The target is a bacterial DUF2799 domain-containing protein.

Target sequence: MRKQKHSIVMGLSLIAFCGIAHAGDWQNSWSSEKGSAAQRCAKTFDNYQLQAVCMDNEKDGYHTMQGNFGLPISVAAKAKSRCARTFDQFQLQAVCMQNEKDGYDKMQNY

Starting nanobody, numbered sequentially like the target: QVQLVETGGGLVQAGGSLRLSCVASGGISGVLFAGWFRQAPGKERDFVAGIFAYRGGPYYQDSVKGRFTISRDNAKNTVYLQMNSLKPEDTAVYYCKAVRPDPEEPGGIEDVWGRGTLVTVSS

Modelled complex:
Amino acid sequence: MRKQKHSIVMGLSLIAFCGIAHAGDWQNSWSSEKGSAAQRCAKTFDNYQLQAVCMDNEKDGYHTMQGNFGLPISVAAKAKSRCARTFDQFQLQAVCMQNEKDGYDKMQNY
Amino acid sequence: QVQLVETGGGLVQAGGSLRLSCVASGGISGVLFAGWFRQAPGKERDFVAGIFAYRGGPYYQDSVKGRFTISRDNAKNTVYLQMNSLKPEDTAVYYCKAVRPDPEEPGGIEDVWGRGTLVTVSS
Repeated sequence: MRKQKHSIVMGLSLIAFCGIAHAGDWQNSWSSEKGSAAQRCAKTFDNYQLQAVCMDNEKDGYHTMQGNFGLPISVAAKAKSRCARTFDQFQLQAVCMQNEKDGYDKMQNY
Repeated sequence: QVQLVETGGGLVQAGGSLRLSCVASGGISGVLFAGWFRQAPGKERDFVAGIFAYRGGPYYQDSVKGRFTISRDNAKNTVYLQMNSLKPEDTAVYYCKAVRPDPEEPGGIEDVWGRGTLVTVSS
């Protein structure tokens, strides 16, 4: 069994920012988010080539999350909330949003 | 519970080809990453080829680029590694890896490994 620490649990004592990666928050600046993204990528991959690809995807995913994916503003806002609750990684949030856009378009054609 | 099962390993002459398959019991569409790693005797496990869900890939270790091809069939929940122009240094146990959302921890991820399949390339 390969369980890693994935919980969003604050410790009982106040611990300054040592070693705890937070979930990606597209509403923060990239400069404030990139450290946690790097920690998530390094936890996932031992190989530096894959860590670099993971980080490129995090950065690009973060910037893609700044847009509305071609959705109406209110629709995008609700979808972003769902996707950000579902996935810690910016790249998965962005995939989630593309799926929301695809589903929205499909519903428009029924 | 997701399980990954690799098949297709065996003994092959240098210059030959093999196709590895990795079947996932719980599906592989929508995972963060699916790919292949290998471990030669006395060495650490090393990356071979992989696909990310976001802006995808495929990505290859330099030593296999042009000779190996990774692909995915979502309908069969299978990831393939086509290995051509095999060399003795490709001899290793090949492992499939998937990185997916953790079903027990919202927002989290987990990595799942297969048990491996042996590839032996004779000179």

Nothing here is measured in a lab: every structure and every outcome is a computed prediction.

## Design 1: positions 52, 55 and 108

The starting nanobody, our initial reference, receives Phe52Tyr/Arg55His/Gly108Phe. In CDR2, Phe52 packs against target Phe45, Leu50, Val53 and Cys54, and Arg55 forms a salt bridge with target Asp60. Gly108 in CDR3 grazes target Asp88.

Our model estimates that these substitutions greatly diminish binding. It cannot place the nanobody reliably. A hydroxyl in a hydrophobic patch and the loss of a positive charge are both plausible causes.

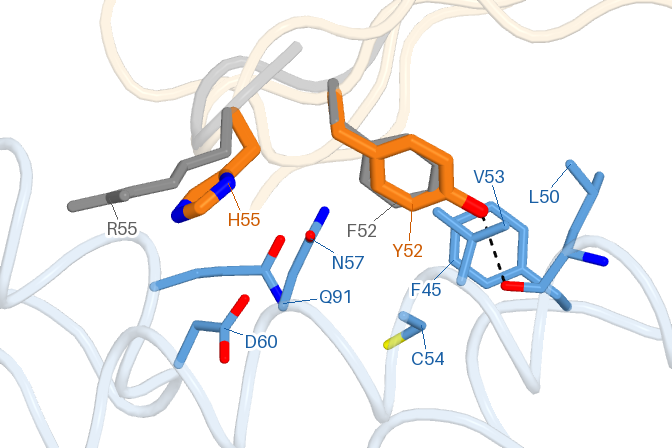
Phe52Tyr/Arg55His near target Phe45, Leu50, Val53 and Asp60, with old side chains gray, new ones orange and target residues blue. Dashes in these pictures mark polar contacts in a single prediction; the description keeps to bonds found in a majority of the models.

## Design 2: positions 52, 53 and 110

Phe52Tyr/Ala53Tyr/Glu110Asn alters the same phenylalanine and its neighbor Ala53, which lightly touches target Leu92 and Val95. Glu110 in CDR3 has no lasting contact.

The model suggests that this leaves affinity far lower than before. Again no reliable pose emerges. Tyr52 is common to both designs so far, which casts suspicion on its hydroxyl without isolating it.

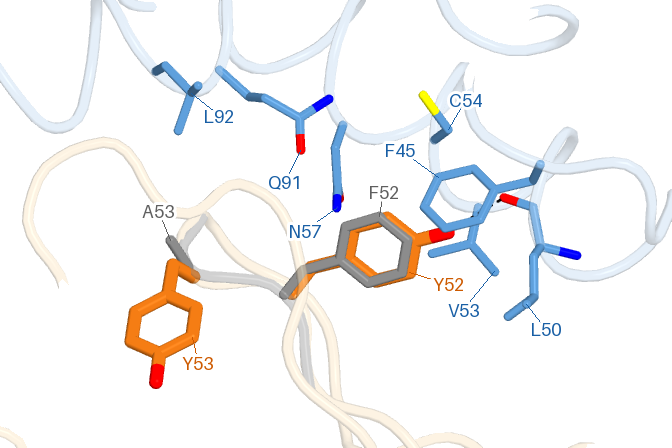
Phe52Tyr/Ala53Tyr beside target Phe45, Leu50, Val53 and Leu92.

## Design 3: position 55

Arg55Gly removes the side chain that pairs with target Asp60.

With this substitution, the binder ends up with weaker predicted binding. Gly55 only brushes target Asn57. Since nothing else is substituted, the arginine evidently contributes, probably through its salt bridge.

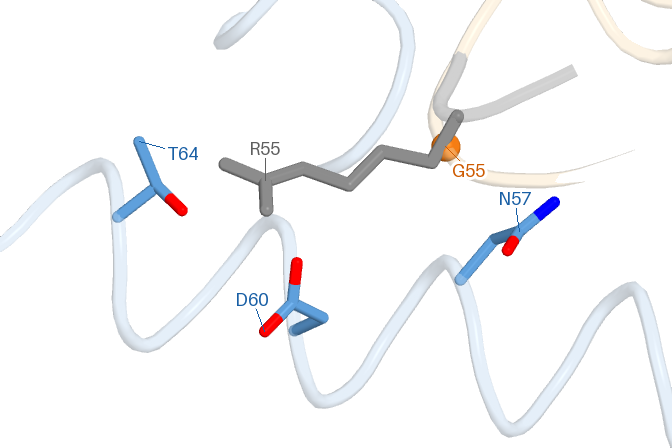
Arg55Gly with target Asn57, Asp60 and Thr64.

## Design 4: positions 54, 55 and 105

Tyr54Leu/Arg55Tyr/Glu105Asp replaces that arginine and the well-connected Tyr54 of CDR2. The tyrosine packs against target Asn57, Asp60, Gly61, Gln91, Ala94 and Val95, and hydrogen-bonds to Asn57, Asp60, Gly61 and Thr64. Glu105 in CDR3 grazes target His6 and Ser7.

The computed verdict is a much worse binder, with no dependable pose. The drop exceeds that from removing Arg55 alone, perhaps because leucine cannot cover the surface that a flat ring does.

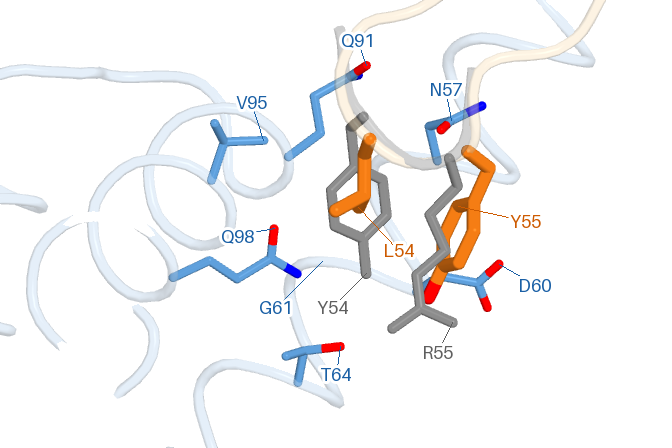
Tyr54Leu/Arg55Tyr among target Asn57, Asp60, Gly61 and Gln91.

## Design 5: positions 54, 55 and 110

Tyr54Thr/Arg55Gly/Glu110Ser changes the same two CDR2 residues, both in contact with target Asp60, along with the non-contacting Glu110.

Given these substitutions, the binder is expected to bind far less well. Its placement is uncertain. Arg55Gly alone costs less, so the extra penalty probably comes from losing the ring at position 54, although Glu110Ser is not excluded.

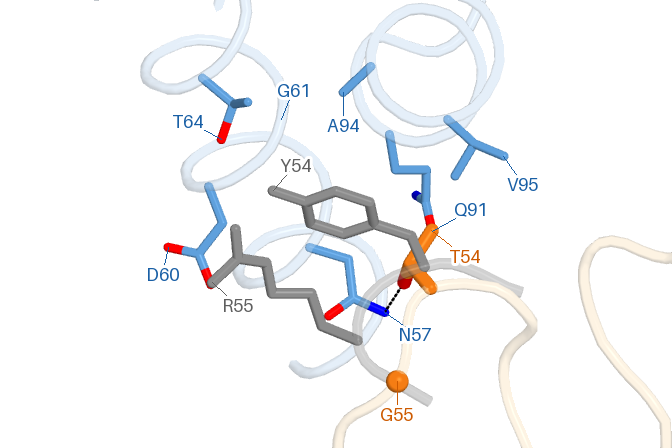
Tyr54Thr/Arg55Gly with target Asn57, Asp60, Thr64 and Gln91.

## Design 6: positions 55, 59 and 102

Arg55Tyr/Tyr59Phe/Asp102Val changes the partner of target Asp60, a CDR2 tyrosine resting on target Val53, and a CDR3 aspartate with no steady contact.

Our model estimates that the combination diminishes binding. Tyr55 merely grazes target Asn57, while Phe59 keeps the Val53 contact. Binder Val99 gains target Phe45, but Gly107 loses its backbone hydrogen bond to target Asp88. As in design 3, the missing salt bridge is a likely cause.

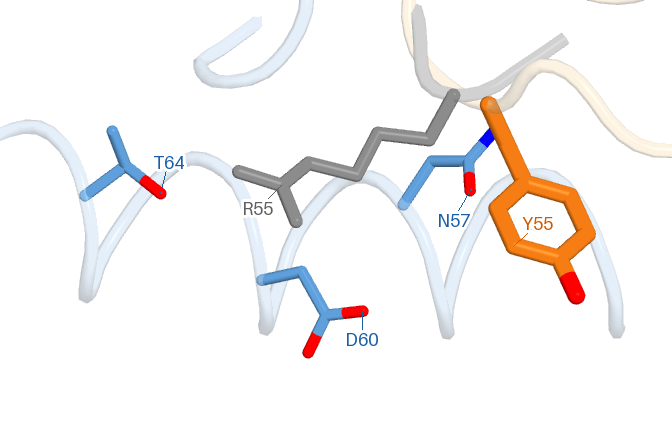
Arg55Tyr near target Asn57, Asp60 and Thr64.

## Design 7: positions 54, 102 and 105

Tyr54Thr/Asp102Ser/Glu105Asn replaces the ring lying between the target's Asn57 and Gln91 regions, plus two CDR3 acids with little or no contact. Arg55 stays.

The model suggests that affinity falls far below the reference. Thr54 retains only a hydrogen bond to target Asn57 and packing on Gln91, and neither new CDR3 residue makes steady contact. Threonine is probably too short to fill the site.

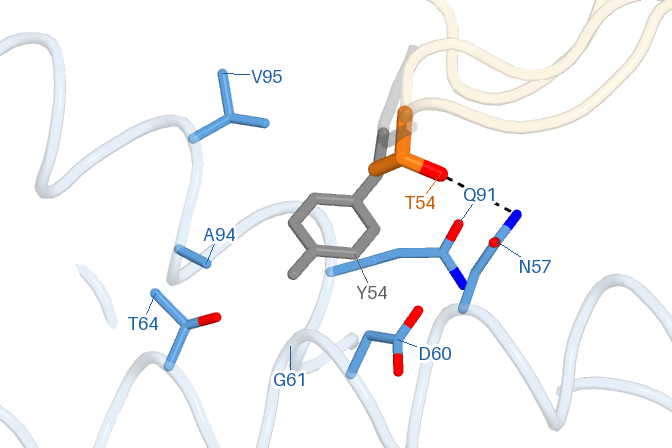
Tyr54Thr among target Asn57, Asp60, Gln91 and Val95.

## Design 8: position 107

Gly107Val adds a side chain where CDR3 forms a backbone-to-backbone hydrogen bond with target Asp88.

Here the binder ends up with about the same predicted binding, and the reference stays. The hydrogen bond disappears, while Val107 packs against target Ala23 and binder Pro101 against target Leu92. Either the bond matters little or the new packing offsets it.

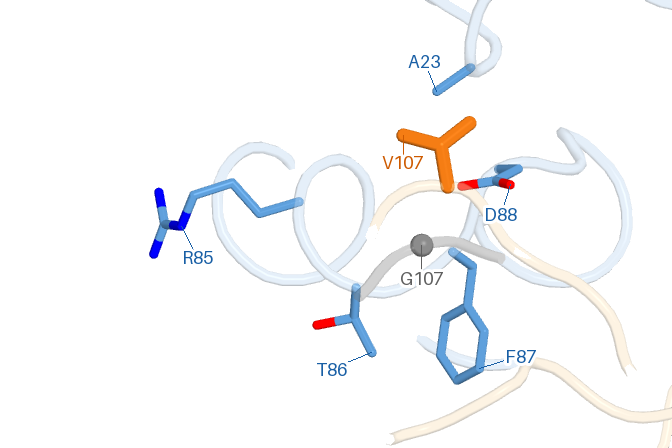
Gly107Val with target Ala23, Phe87 and Asp88.

## Design 9: positions 53, 97 and 102

Ala53Phe/Lys97Asn/Asp102Asn enlarges the alanine near target Leu92 and Val95 and neutralizes two CDR3 charges. Lys97 hydrogen-bonds to the backbone of target Thr44, and Asp102 has no steady partner.

The prediction is a probably neutral change, so it is not adopted. Phe53 grazes target Val95, and neither asparagine makes lasting contact. Binder Pro101 gains target Leu92, while the Gly107 bond and the packing of Ile109 on target Thr44 disappear. These CDR3 contacts seem negotiable. Room for a ring at position 53 also points further toward Tyr52 in design 2.

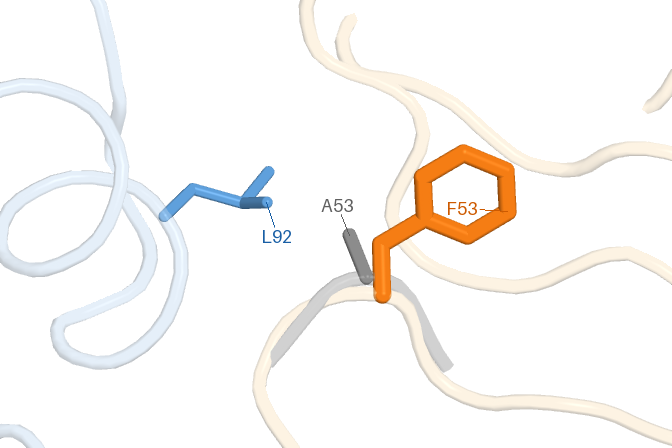
Ala53Phe beside target Leu92.

## Design 10: position 109

Ile109Val removes one methyl group from a CDR3 residue that packs against target Thr44.

With valine here, the binder is predicted to bind better, and this design becomes the reference. Val109 lightly touches target Thr44, Gln89 and Leu92. Binder Val99 gains packing on target Phe45, while Pro101 loosens from target Phe87. The smaller side chain may let the loop settle differently, but the contacts do not clearly explain the gain.

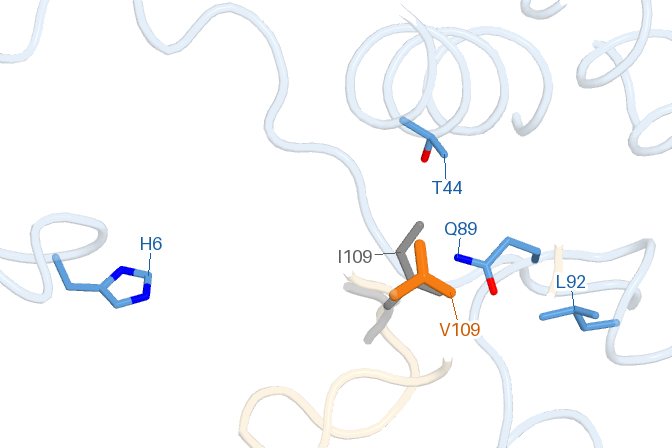
Ile109Val with target Thr44, Gln89 and Leu92.

## Design 11: position 54

On the Val109 background, Tyr54Gly removes a side chain that packs against target Asn57, Asp60, Gly61, Gln91 and Ala94 and hydrogen-bonds to Asp60, Gly61 and Thr64.

Our model estimates that this sharply diminishes binding. Gly54 only skims target Asn57 and Gln91. This single substitution shows how much depends on position 54, probably because its side chain bridges two target helices, though glycine may also loosen the loop.

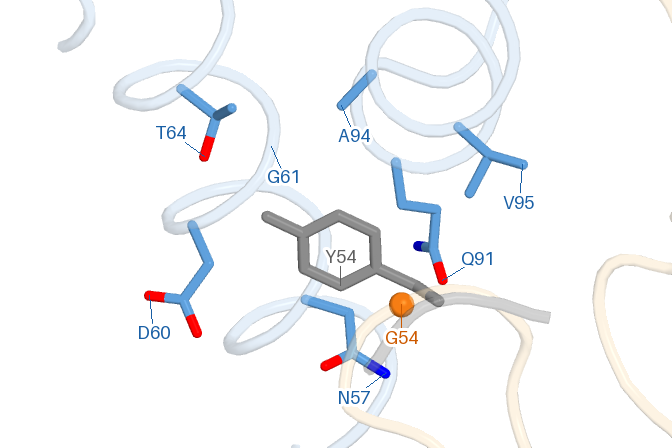
Tyr54Gly among target Asn57, Asp60, Gly61 and Gln91.

## Design 12: positions 33, 59 and 111

Phe33Leu/Tyr59Trp/Asp111Ser spans all three loops. Phe33 in CDR1 packs against target Phe45 and Leu50, Tyr59 rests on target Val53, and Asp111 in CDR3 grazes target Thr44.

The model suggests that affinity ends up much lower. Leu33 keeps Phe45 but loses Leu50, although binder Leu32 also reaches Phe45. Trp59 and Ser111 preserve their predecessors' contacts. Poorer coverage of the hydrophobic patch is a reasonable explanation, but tryptophan's bulk could contribute.

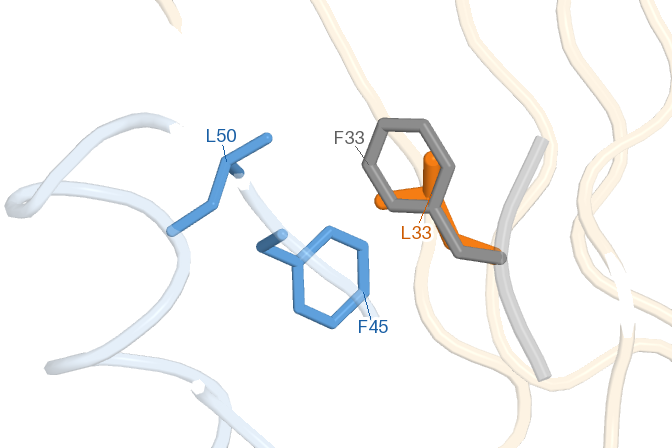
Phe33Leu against target Phe45 and Leu50.

## Design 13: positions 57, 59 and 102

Gly57Arg/Tyr59Asp/Asp102Ser puts two charges into CDR2 and takes one from CDR3. Of the old residues, only Tyr59 has a steady contact, with target Val53.

The binder ends up with stronger predicted binding, and all three substitutions enter the reference. Asp59 packs against and hydrogen-bonds to target Gln49, while Arg57 and Ser102 have no steady partner. Binder Leu32 gains target Phe45 as Val99 loses it, and Lys97 loses its bond to target Thr44. Pairing a carboxylate with the glutamine's amide may help, but is not tested alone.

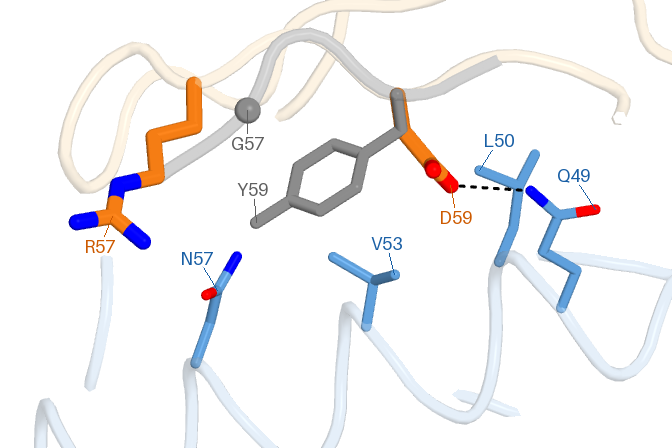
Gly57Arg/Tyr59Asp near target Gln49, Val53 and Asn57.

## Design 14: positions 32, 52 and 101

Leu32Val/Phe52Leu/Pro101Leu changes three hydrophobic residues. Leu32 in CDR1 packs against target Phe45, Gln91 and Leu92, Phe52 covers target Phe45, Leu50, Val53 and Cys54, and Pro101 brushes target Phe87.

The computed assessment is a far poorer binder, with no trustworthy pose. Shrinking two side chains around target Phe45 could leave gaps, and removing proline could make CDR3 more flexible. These effects cannot be separated.

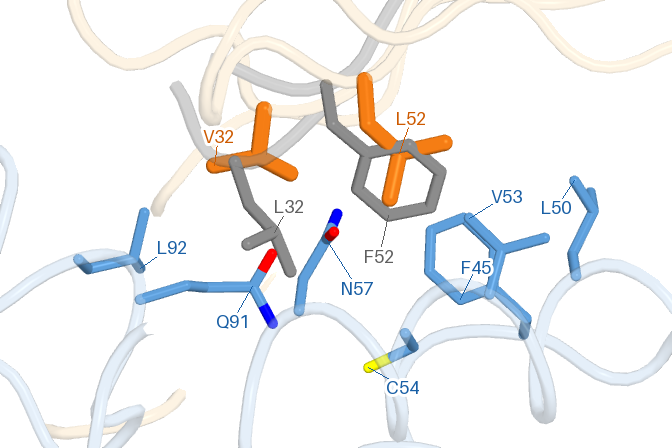
Leu32Val/Phe52Leu with target Phe45, Leu50, Val53 and Leu92.

## Design 15: positions 33, 54 and 107

Phe33Ile/Tyr54Leu/Gly107Arg replaces the ring on target Phe45 and Leu50, the ring spanning target Asn57 to Val95, and the glycine bonded to target Asp88.

Given these substitutions, the binder is expected to bind much more weakly. No reliable pose is found. Trading two rings for branched aliphatic side chains is the likeliest cause, consistent with designs 4 and 12.

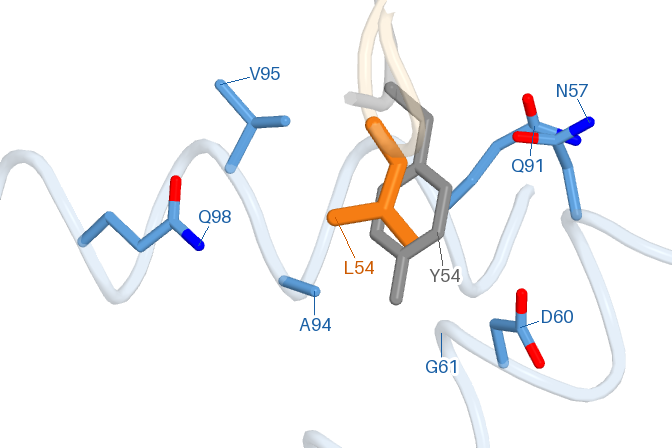
Tyr54Leu among target Asn57, Asp60, Gln91 and Val95.

## Design 16: positions 54, 58 and 111

Tyr54Phe/Pro58Thr/Asp111Ser removes the hydroxyl from the tyrosine that hydrogen-bonds to target Asp60, Gly61 and Thr64. Pro58 in CDR2 has no steady contact, and Asp111 grazes target Thr44.

Our model estimates that these substitutions boost binding, and they are carried forward. Phe54 loses the hydrogen bonds but keeps all the packing, suggesting that the ring is what this site needs. Thr58 makes no steady contact, and Ser111 still grazes Thr44. Binder Leu32 gains target Gln89, Arg57 hydrogen-bonds to target Asn57, and Lys97 regains the Thr44 backbone. No single substitution can take the credit.

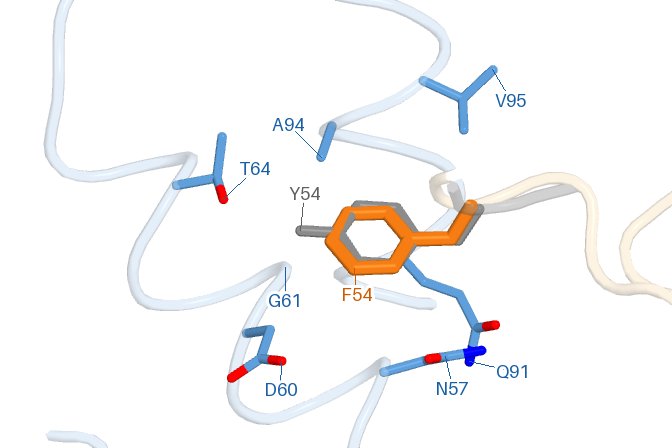
Tyr54Phe with target Asn57, Asp60, Gly61, Thr64 and Gln91.

## The resulting nanobody

Design 16 is the best overall, with a confidently modelled interface and far better predicted binding than the start. It carries Tyr54Phe/Gly57Arg/Pro58Thr/Tyr59Asp/Asp102Ser/Ile109Val/Asp111Ser.

Final sequence: QVQLVETGGGLVQAGGSLRLSCVASGGISGVLFAGWFRQAPGKERDFVAGIFAFRGRTDYQDSVKGRFTISRDNAKNTVYLQMNSLKPEDTAVYYCKAVRPSPEEPGGVESVWGRGTLVTVSS

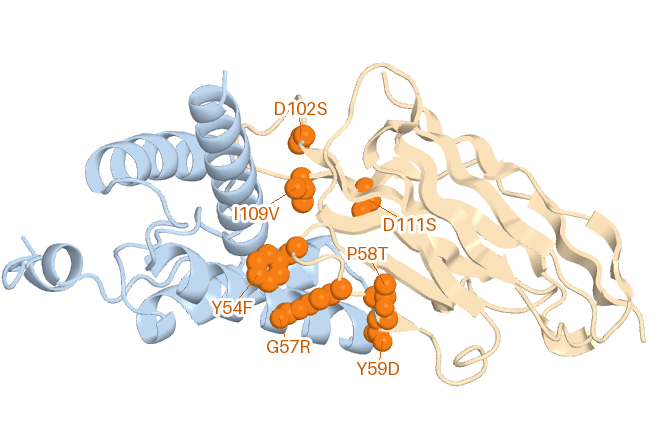
The whole final complex, with the target pale blue, the binder pale orange and side chains that differ from the start as orange spheres.

## What this target wants

The predictions favor an aromatic ring at binder position 54, lying against target Asn57, Asp60, Gly61, Gln91, Ala94 and Val95. Phenylalanine suffices, whereas every design with glycine, threonine or leucine there fares far worse.

They also favor hydrophobic coverage of target Phe45, Leu50 and Val53, supplied by binder Leu32, Phe33 and Phe52, with framework Phe37 and Phe47 on Leu50. Avoid shrinking the first three or putting tyrosine at 52, bearing in mind that each such change is tested only in combination.

Around this core, the predictions favor positive charge facing target Asp60. Keep Arg55, which in the final model shares that aspartate with binder Arg57 and also hydrogen-bonds to target Thr64. Binder Asp59 and the backbone of framework Tyr60 provide polar partners for target Gln49.

CDR3 appears more forgiving. Valine is favored over isoleucine at 109, and position 102 accepts small neutral residues. The final model includes a salt bridge from Glu105 to target Lys43, whose value is untested, and hydrogen bonds from Lys97 and Gly107, which can be lost without a net predicted cost. Explore this loop while preserving the aromatic core and Arg55.